# An antibody Fv against taurine dioxygenase

The target is taurine dioxygenase from Halalkalibaculum roseum.

Target sequence: MLYDDAGFIKEFTDAASDSFSQFAERYEKYLLERNETEFRKAGHKIKPVALMIGVNEVVEEYEHAKKLLHNNEPDRKLRKSAEKIRNITEHVISELQDLQE

Starting heavy chain (HC) and light chain (LC), each numbered sequentially: VH: DVQLQESGPSLVKPSQTLSLTCSVTGDSITNDRWSWIRKFPGNRLEYMGYVNKSGKAAYNPSLKSRISITRDTSKNQYYLDLNSVTTEDTATYYCANLPNDYWGQGTLVTVSA VL: DIVLTQSPATLSVTPGNSVSLSCRASQSVVYKLHWYQQKSHESPRLLIKFATFLLSGIPSRFSGSGSGTDFTLSINSVETEDFGMYFCQQGRSRIPTFGGGTKLEIK

Predicted complex (target, then binder):
């Protein structure tokens, strides 16, 4: 149930923003370290939030990056994926902040 | 090609309101967040605030209630009003969108008696 | 308020030499630290976003490093076109803040 309650909206958007910031940080760290176990944990944690707010692009890039790891692709491709995730995440966080206002 | 252009007075007297216009071409101002940034004579940059996609504004706490940022979607313009200015408000004022690296050319506003 | 402290305030260098510019944040900005260049009579220009990502069109002699509170902009083999002001900017808070800047000038 979504009430016209500025306090509830703020709590939800702050939590989602923190989740996306944390995801972007962990995504880059574990992807570049090629730490597949921790990378998958980060993906599993963000998927429900991303799907709930309709940001399929995050999930799609995460699935692409798993293939990059599986295929042992060069670091340049991993870094490009991490950059893409930071750009998407920054956009999402900006949109969440606008909902509080 | 998005372009931003500041316009307004170059000289304002103390205690008056500094009013500037940013004209945006190449995109609708309803599609993004738009900000005002100023550079003081000592090369210090200060982010003043923004107006978001829905027309709501957010401000640097240091400017408190002296600042107002508004927009007119029919003219594709947004505005800065800074009340009760002093000589310390002398600066070059930029309209900008930081994520896309969009900047106006800047306009110098001098606050002097 | 997240305060960004840049050092040195002025850096004199002979073209061809390499330099490093420091930006320290009063609290963690994670990776949300960006670097701008501003030459005389020009608007600022974004060089590096998110601490380490070089924007398209920026020469590869520029690089960024760091995370959390300590960040560095490096310029390998400085060229005459590189002289000017350099600013860091944090995007962690709703209202961004800028560092005080470093002036890069010819020795």
């Amino acid at each position: 149930m979504l009430y016209d309650d500025a306090g509830f909206i703020k709590e939800f958007t702050d939590a989602a923003s923190d989740s996306f910031s944390q995801f972007a940080e962990r995504y880059e760290k574990y992807l570049l370290e090629r730490n597949e176990t921790e990378f998958r944990k980060a993906g599993h944690k963000i998927k429900p939030v991303a799907l709930m707010i309709g940001v399929n692009e995050v999930v799609e890039e995460y699935e692409h990056a798993k293939k990059l790891l599986h295929n042992n692709e060069p670091d340049r491709k991993l870094r490009k994926s991490a950059e893409k995730i930071r750009n998407i995440t920054e956009h999402v966080i900006s949109e969440l902040q606008d909902l509080q206002e | 090609d998005v372009q931003l252009q500041e316009s307004g007075p170059s000289l304002v007297k103390p205690s008056q309101t500094l009013s500037l216009t940013c004209s945006v071409t190449g995109d609708s101002i309803t599609n993004d967040r738009w900000s005002w940034i100023r550079k003081f004579p000592g090369n210090r940059l200060e982010y003043m605030g923004y107006v978001n996609k829905s027309g709501k504004a957010a401000y640097n706490p240091s400017l408190k209630s002296r600042i107002s940022i508004t927009r007119d979607t029919s003219k594709n313009q947004y505005y800065l009003d800074l009340n009760s200015v002093t000589t310390e408000d002398t600066a070059t004022y930029y309209c900008a969108n930081l994520p896309n690296d969009y900047w106006g050319q800047g306009t110098l506003v001098t606050v002097s008696a | 308020d997240i305060v960004l402290t840049q050092s040195p305030a002025t850096l004199s260098v002979t073209p061809g030499n390499s330099v490093s510019l420091s930006c320290r944040a009063s609290q963690s900005v994670v990776y949300k630290l960006h670097w701008y260049q501003q030459k005389s009579h020009e608007s600022p220009r974004l060089l590096i976003k998110f601490a380490t990502f070089l924007l398209s069109g920026i020469p590869s002699r520029f690089s960024g490093s760091g995370s959390g509170t300590d960040f560095t902009l490096s310029i390998n083999s400085v060229e005459t076109e590189d002289f000017g002001m350099y600013f860091c900017q944090q995007g962690r808070s709703r209202i961004p803040t800028f560092g005080g800047g470093t002036k890069l000038e010819i020795k």

Nothing here is measured experimentally; both the structures and the effects on binding are computational predictions.

## The binder loops and the target's C-terminal end

As a variant of the starting sequence, our first reference, the design with HC R33E/N52F and LC Y31K/F50I is predicted to be a far weaker binder. In the reference, HC Arg33 hydrogen-bonds to target Gln97 and forms a salt bridge with Asp98, while HC Asn52 rests on target Asp98 and hydrogen-bonds to Glu101. LC Tyr31 lies against target Glu25, and LC Phe50 against target Arg86 and Glu90. The variant has no reliable pose. A glutamate facing target Asp98 would plausibly be repelled, but the effects of the four changes cannot be separated.

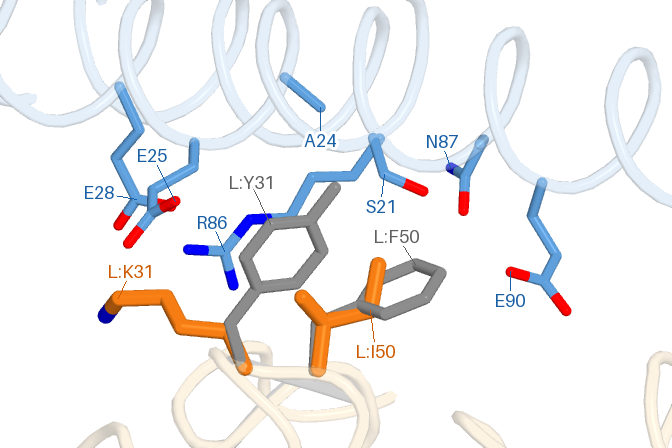
LC F50I/Y31K laid onto the earlier pose near target Glu25, Arg86 and Glu90, with old side chains in gray, new ones in orange and target residues in blue. Throughout, dashed lines are the polar contacts of just the one model drawn; the description keeps to bonds found in a majority of the models.

Should HC K56R be adopted, the target is expected to be held more weakly. HC Lys56, in CDR-H2, leans on target Glu101, and with arginine the complex cannot be placed with confidence. The charge is unchanged, so the larger, flatter end of arginine may be the difficulty.

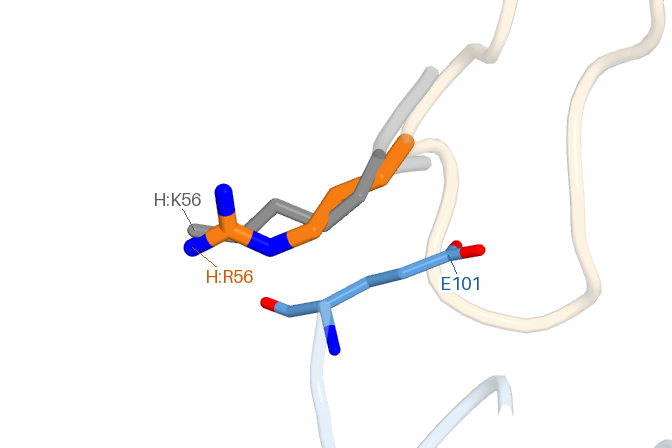
HC K56R beside target Glu101.

When you put LC R94L into the binder, predicted affinity falls sharply. LC Arg94, in CDR-L3, contacts target Glu101, whereas the leucine design yields no dependable structure. This end of the target is acidic, and a hydrocarbon side chain probably suits it much less than a positive one.

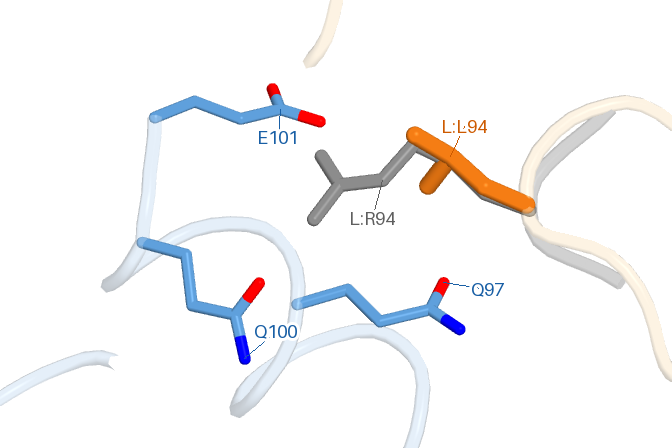
LC R94L laid onto the earlier pose, with target Gln97, Gln100 and Glu101.

For HC D32G, the computed effect on binding is an increase. Neither aspartate nor glycine at this CDR-H1 position touches the target steadily, but HC Asn52 gains a hydrogen bond to target Asp98. The benefit seems indirect: glycine may let the loops settle differently, or losing a negative charge may ease the approach to an acidic surface. This design becomes the reference.

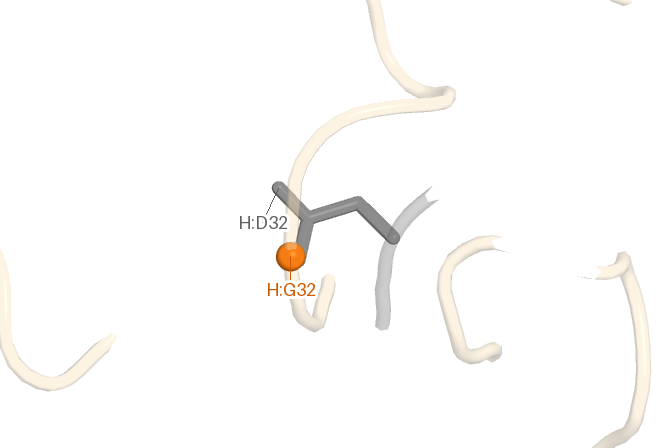
HC D32G, with no target residue near enough to be drawn.

## The LC loops along the target helices

The binder is next altered by LC Y31K, and its modelled grip loosens. In the reference, LC Tyr31 of CDR-L1 spreads over target Ser21, Gln22 and Glu25. Lysine keeps only Glu25, adding a salt bridge to it, and neighbouring LC Lys32 loses its packing against target Ser21. A surface ion pair competes with water, and here it apparently does not repay the loss of the broad ring. The change is not kept.

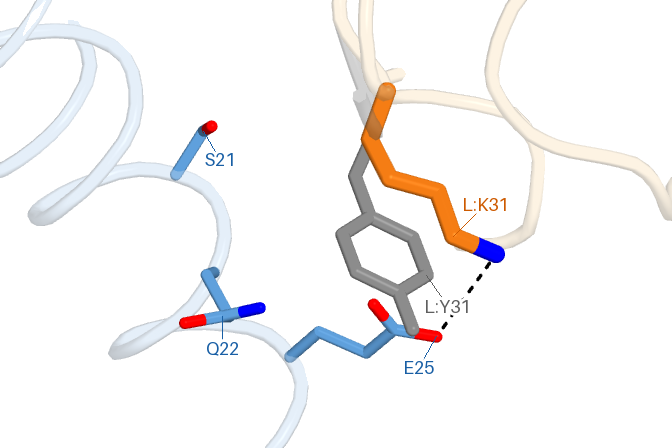
LC Y31K with target Ser21, Gln22 and Glu25.

With LC Y31S/F50I/F53W/S93F in place, predicted binding is weaker than for the reference. Besides replacing LC Tyr31, this design alters two CDR-L2 rings: LC Phe50, which covers target Ser21, Arg86, Glu90 and Ile93, and LC Phe53, which covers target Ala24, Glu25, Glu28 and Arg86. LC Ser93 has a backbone hydrogen bond with target Gln97. The new pose is uncertain, so we cannot tell which contacts survive or which change costs most.

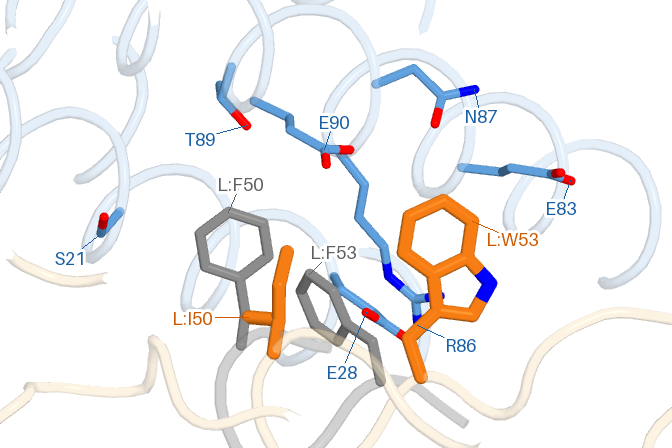
LC F53W/F50I near target Glu28, Glu83, Arg86 and Glu90.

As a variant of the reference, LC F50L is predicted to be a much weaker binder. The ring that lies across target Ser21, Arg86, Glu90 and Ile93 is gone, and no trustworthy pose emerges. Leucine is hydrophobic too, which suggests that the site needs the size and flat face of phenylalanine. Arginine and glutamate carry methylene groups below their charged tips, and a ring can rest on these.

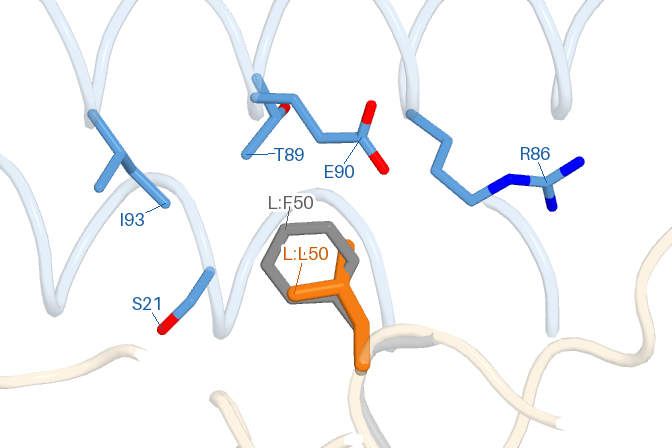
LC F50L laid onto the earlier pose, with target Ser21, Arg86, Glu90 and Ile93.

Should HC S54R/P99M and LC V30Q/Y31K be adopted, the target is expected to be held far more tightly. HC Ser54 has no steady contact, while arginine there grazes target Asp98 and Leu99. In CDR-H3, HC Met99 keeps the proline's contact with target Glu90 and extends to His91. LC Val30 touches target Asp18, whereas glutamine hydrogen-bonds to Ser21 and lies against Glu25. LC Lys31 gives up the tyrosine's patch for a salt bridge with target Glu28.

The whole pose shifts as well. HC Tyr50 now meets target Asp98, LC Phe53 reaches target Ala82, and LC Lys49 trades packing against target Glu90 for a hydrogen bond to Asn87. LC Lys32 loses a salt bridge with target Asp18 and its packing against Ser21. Recall that LC Y31K alone is unfavorable, with the lysine pairing with a different glutamate, so its value may depend on its neighbours and the pose. No single change can take the credit, and all four pass into the new reference.

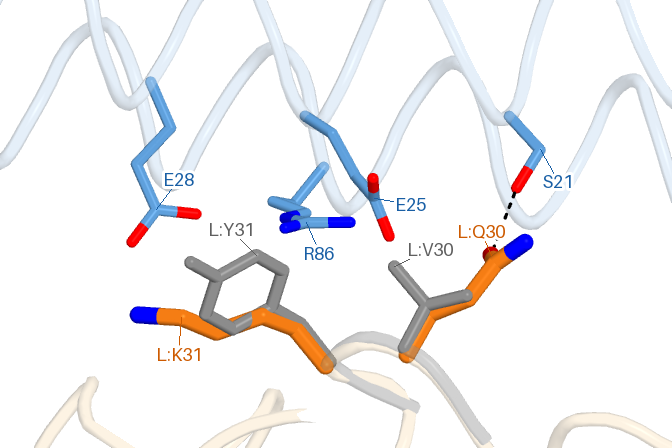
LC Y31K/V30Q with the old binder laid onto the new pose, near target Ser21, Glu25, Glu28 and Arg86.

## Along the target from Arg86 to Glu101

When you put HC K53S into the binder, predicted affinity falls. HC Lys53, in CDR-H2, lies along target Glu95 and forms a salt bridge with it. Serine offers only a hydrogen bond. Although LC Arg94 gains a salt bridge with target Glu101, the length and charge of the lysine appear to be worth more.

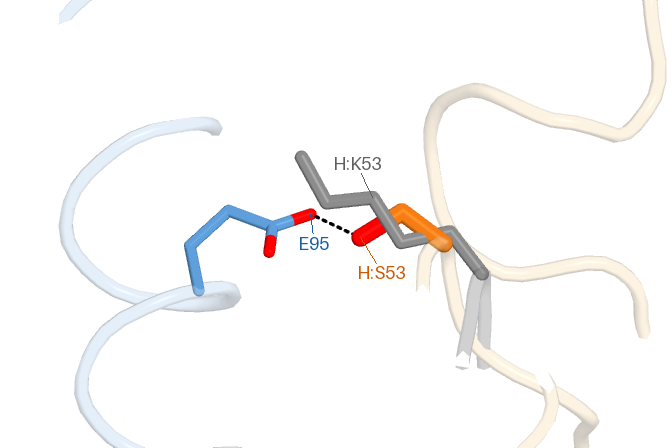
HC K53S beside target Glu95.

For LC F50S, the computed effect on binding is a large decrease. Serine hydrogen-bonds to target Arg86 but gives up the ring's packing against Arg86 and Glu90, and LC Lys31 loses its salt bridge with target Glu28. New salt bridges, from LC Lys49 to target Glu90 and from LC Arg94 to target Glu101, do not compensate. As with leucine, the missing ring is the likely cause.

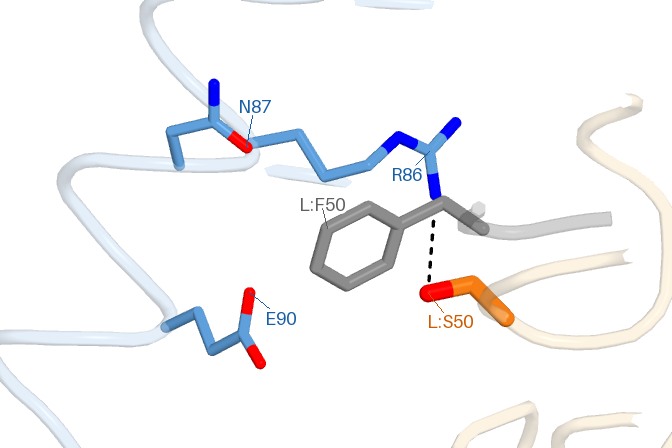
LC F50S with target Arg86, Asn87 and Glu90.

The binder is now altered by HC N52R/M99R and LC Q30F/K31Y, and its modelled grip loosens greatly. Where HC Asn52 touches target Asp98 and hydrogen-bonds to Glu101, arginine forms salt bridges with both. LC Phe30 covers target Asp18, Ser21, Gln22 and Glu25, LC Tyr31 spans from target Ser21 to a hydrogen bond with Glu90, and LC Arg92 pairs with target Asp18.

Against these gains, the hydrogen bond of LC Gln30 to target Ser21 and the salt bridge of LC Lys31 to target Glu28 disappear. HC Arg99 only brushes target Glu90, where methionine covers Glu90 and His91. HC Tyr50 lets go of target Asp98, and HC Arg33 loses its packing against target Ser94. The blame cannot be assigned to one change, but notice that a wealth of new contacts need not improve a design.

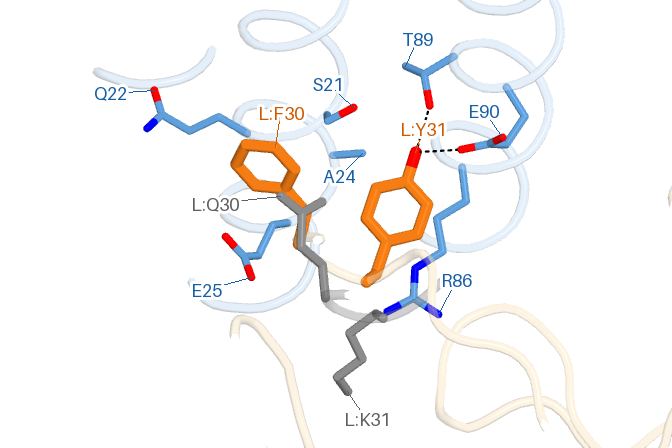
LC K31Y/Q30F with target Ser21, Gln22, Glu25, Arg86 and Glu90.

With LC K49R in place, predicted binding is weaker than for the reference. Both lysine and arginine at this framework position hydrogen-bond to target Asn87, so the contacts do not explain the difference.

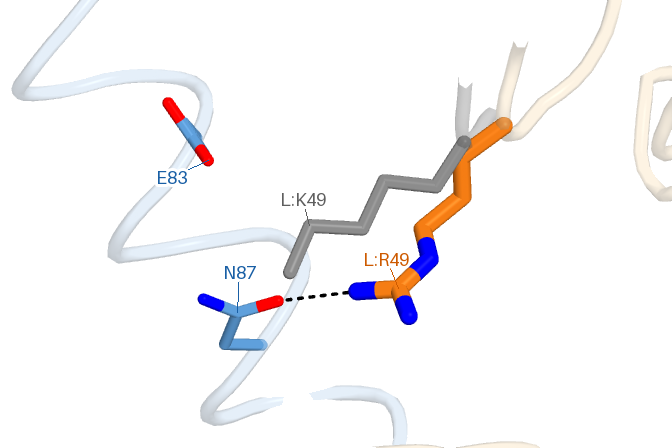
LC K49R with target Glu83 and Asn87.

As a variant of the reference, HC N52S is predicted to be a stronger binder. Serine stays against target Asp98 but lacks the asparagine's hydrogen bond to Glu101, so the contacts alone do not account for the gain. A smaller polar side chain may simply fit this part of CDR-H2 more comfortably. This design becomes the reference.

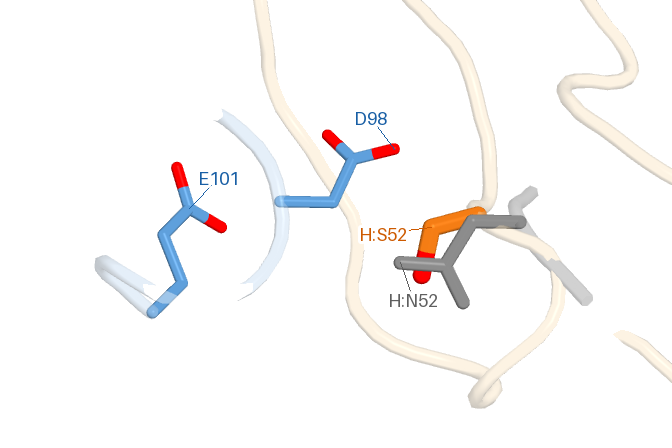
HC N52S with target Asp98 and Glu101.

Should HC Y50N be adopted, the target is expected to be held far more weakly. HC Tyr50, also in CDR-H2, both presses against target Asp98 and hydrogen-bonds to it. The variant cannot be positioned reliably. Asparagine can form hydrogen bonds too, but it probably lacks the reach and surface to stand in for tyrosine.

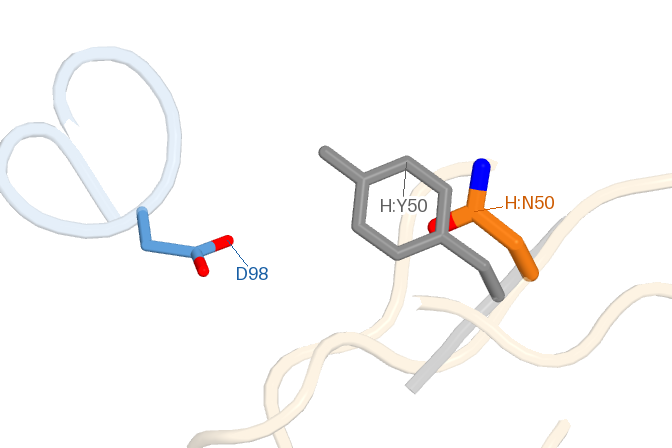
HC Y50N beside target Asp98.

## CDR-L2 and the patch around target Glu28 and Ala82

When you put LC F53L into the binder, predicted affinity falls steeply. LC Phe53 sits against target Glu28, Arg79, Ala82 and Glu83, touching two stretches that are distant in sequence. Leucine loses these contacts and only skims target Arg86. A smaller, branched side chain seems unable to span the patch.

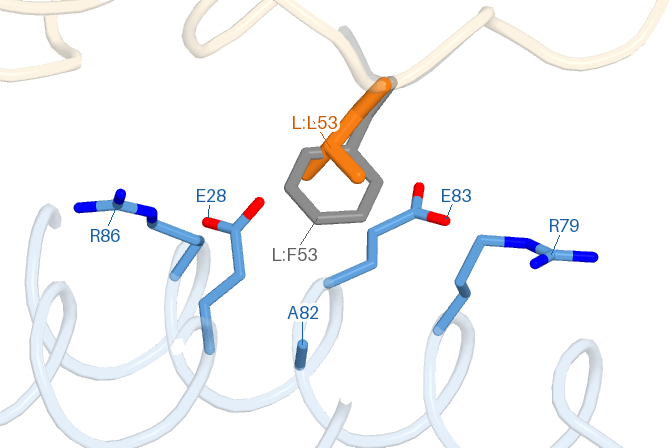
LC F53L with target Glu28, Arg79, Ala82, Glu83 and Arg86.

For LC F53Y, computed binding is about unchanged. Tyrosine preserves the ring's contacts and adds a hydrogen bond to target Glu28. That bond may only repay the cost of taking water away from the two partners. The reference keeps phenylalanine.

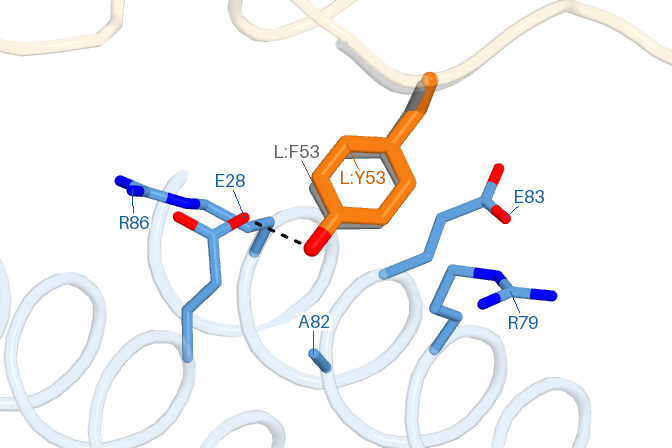
LC F53Y with target Glu28, Arg79, Ala82, Glu83 and Arg86.

The binder is altered by HC K53S and LC K31R/F53Y/S93T, and its modelled grip becomes much looser. HC Ser53 again reduces the salt bridge with target Glu95 to a hydrogen bond. LC Arg31 finds no steady partner in place of target Glu28, and LC Tyr53 leaves its patch for target Arg86. LC position 93 has no lasting contact before or after. LC Gln30 loses its bond to target Ser21, and LC Lys49 replaces LC Lys32 in pairing with target Glu90. HC K53S is unfavorable alone and LC F53Y neutral, so the larger loss may come from the other changes or from the combination.

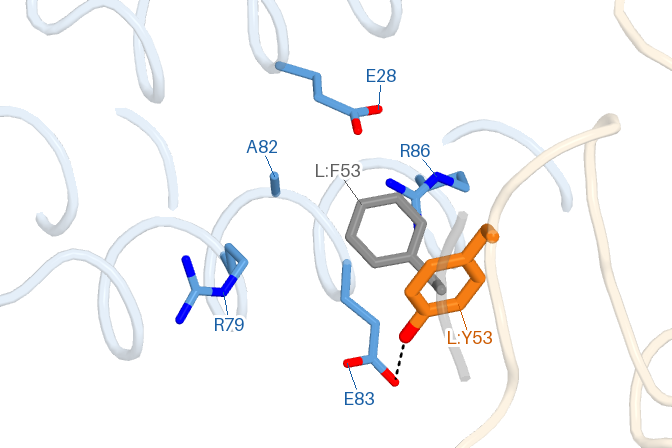
LC F53Y in the combined design, with target Glu28, Arg79, Ala82, Glu83 and Arg86.

With LC F53V in place, predicted binding is far weaker than for the reference. Of the ring's patch, valine retains only a glancing contact with target Glu83. LC Lys31 also loses its salt bridge with target Glu28, and LC Lys49 its hydrogen bond to target Asn87, which suggests that the ring helps hold its neighbours in position.

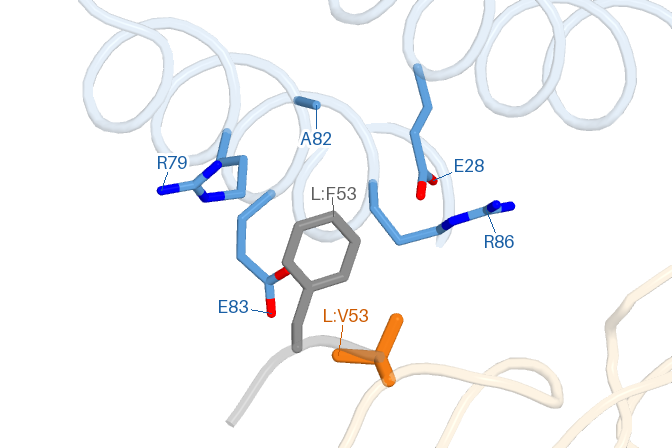
LC F53V with target Glu28, Arg79, Ala82, Glu83 and Arg86.

## The interface as a whole

The best design carries HC D32G/N52S/S54R/P99M and LC V30Q/Y31K. It is predicted to bind far better than the start, and its interface is modelled with confidence.

Final sequence: VH: DVQLQESGPSLVKPSQTLSLTCSVTGDSITNGRWSWIRKFPGNRLEYMGYVSKRGKAAYNPSLKSRISITRDTSKNQYYLDLNSVTTEDTATYYCANLMNDYWGQGTLVTVSA VL: DIVLTQSPATLSVTPGNSVSLSCRASQSVQKKLHWYQQKSHESPRLLIKFATFLLSGIPSRFSGSGSGTDFTLSINSVETEDFGMYFCQQGRSRIPTFGGGTKLEIK

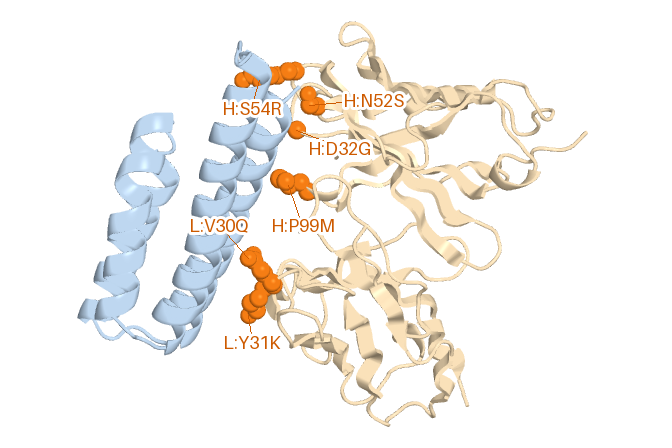
The final complex, with the target in pale blue, the binder in pale orange and the side chains that differ from the start as orange spheres.

On this largely helical, charged surface, the predictions favor aromatic rings at three positions: LC Phe50 against target Arg86 and Glu90, phenylalanine or tyrosine at LC 53 against target Glu28, Arg79, Ala82 and Glu83, and HC Tyr50 at target Asp98. Facing the target's acidic end, they favor positive side chains, with HC Lys53 at Glu95, HC Lys56 at Glu101 and LC Arg94 at Asp98. HC Arg33 also pairs with target Asp98, though it is never changed alone. Small residues do well nearby, namely glycine at HC 32 and serine at HC 52. HC Arg54 and Met99 with LC Gln30 and Lys31 are supported as a set.

The predictions argue against replacing the three rings with smaller aliphatic or polar side chains, against removing the positive charges that face the acidic end, and against treating arginine as a free substitute for lysine at HC 56 or LC 49. They also give little reason to trade a ring's packing for a lone hydrogen bond or salt bridge.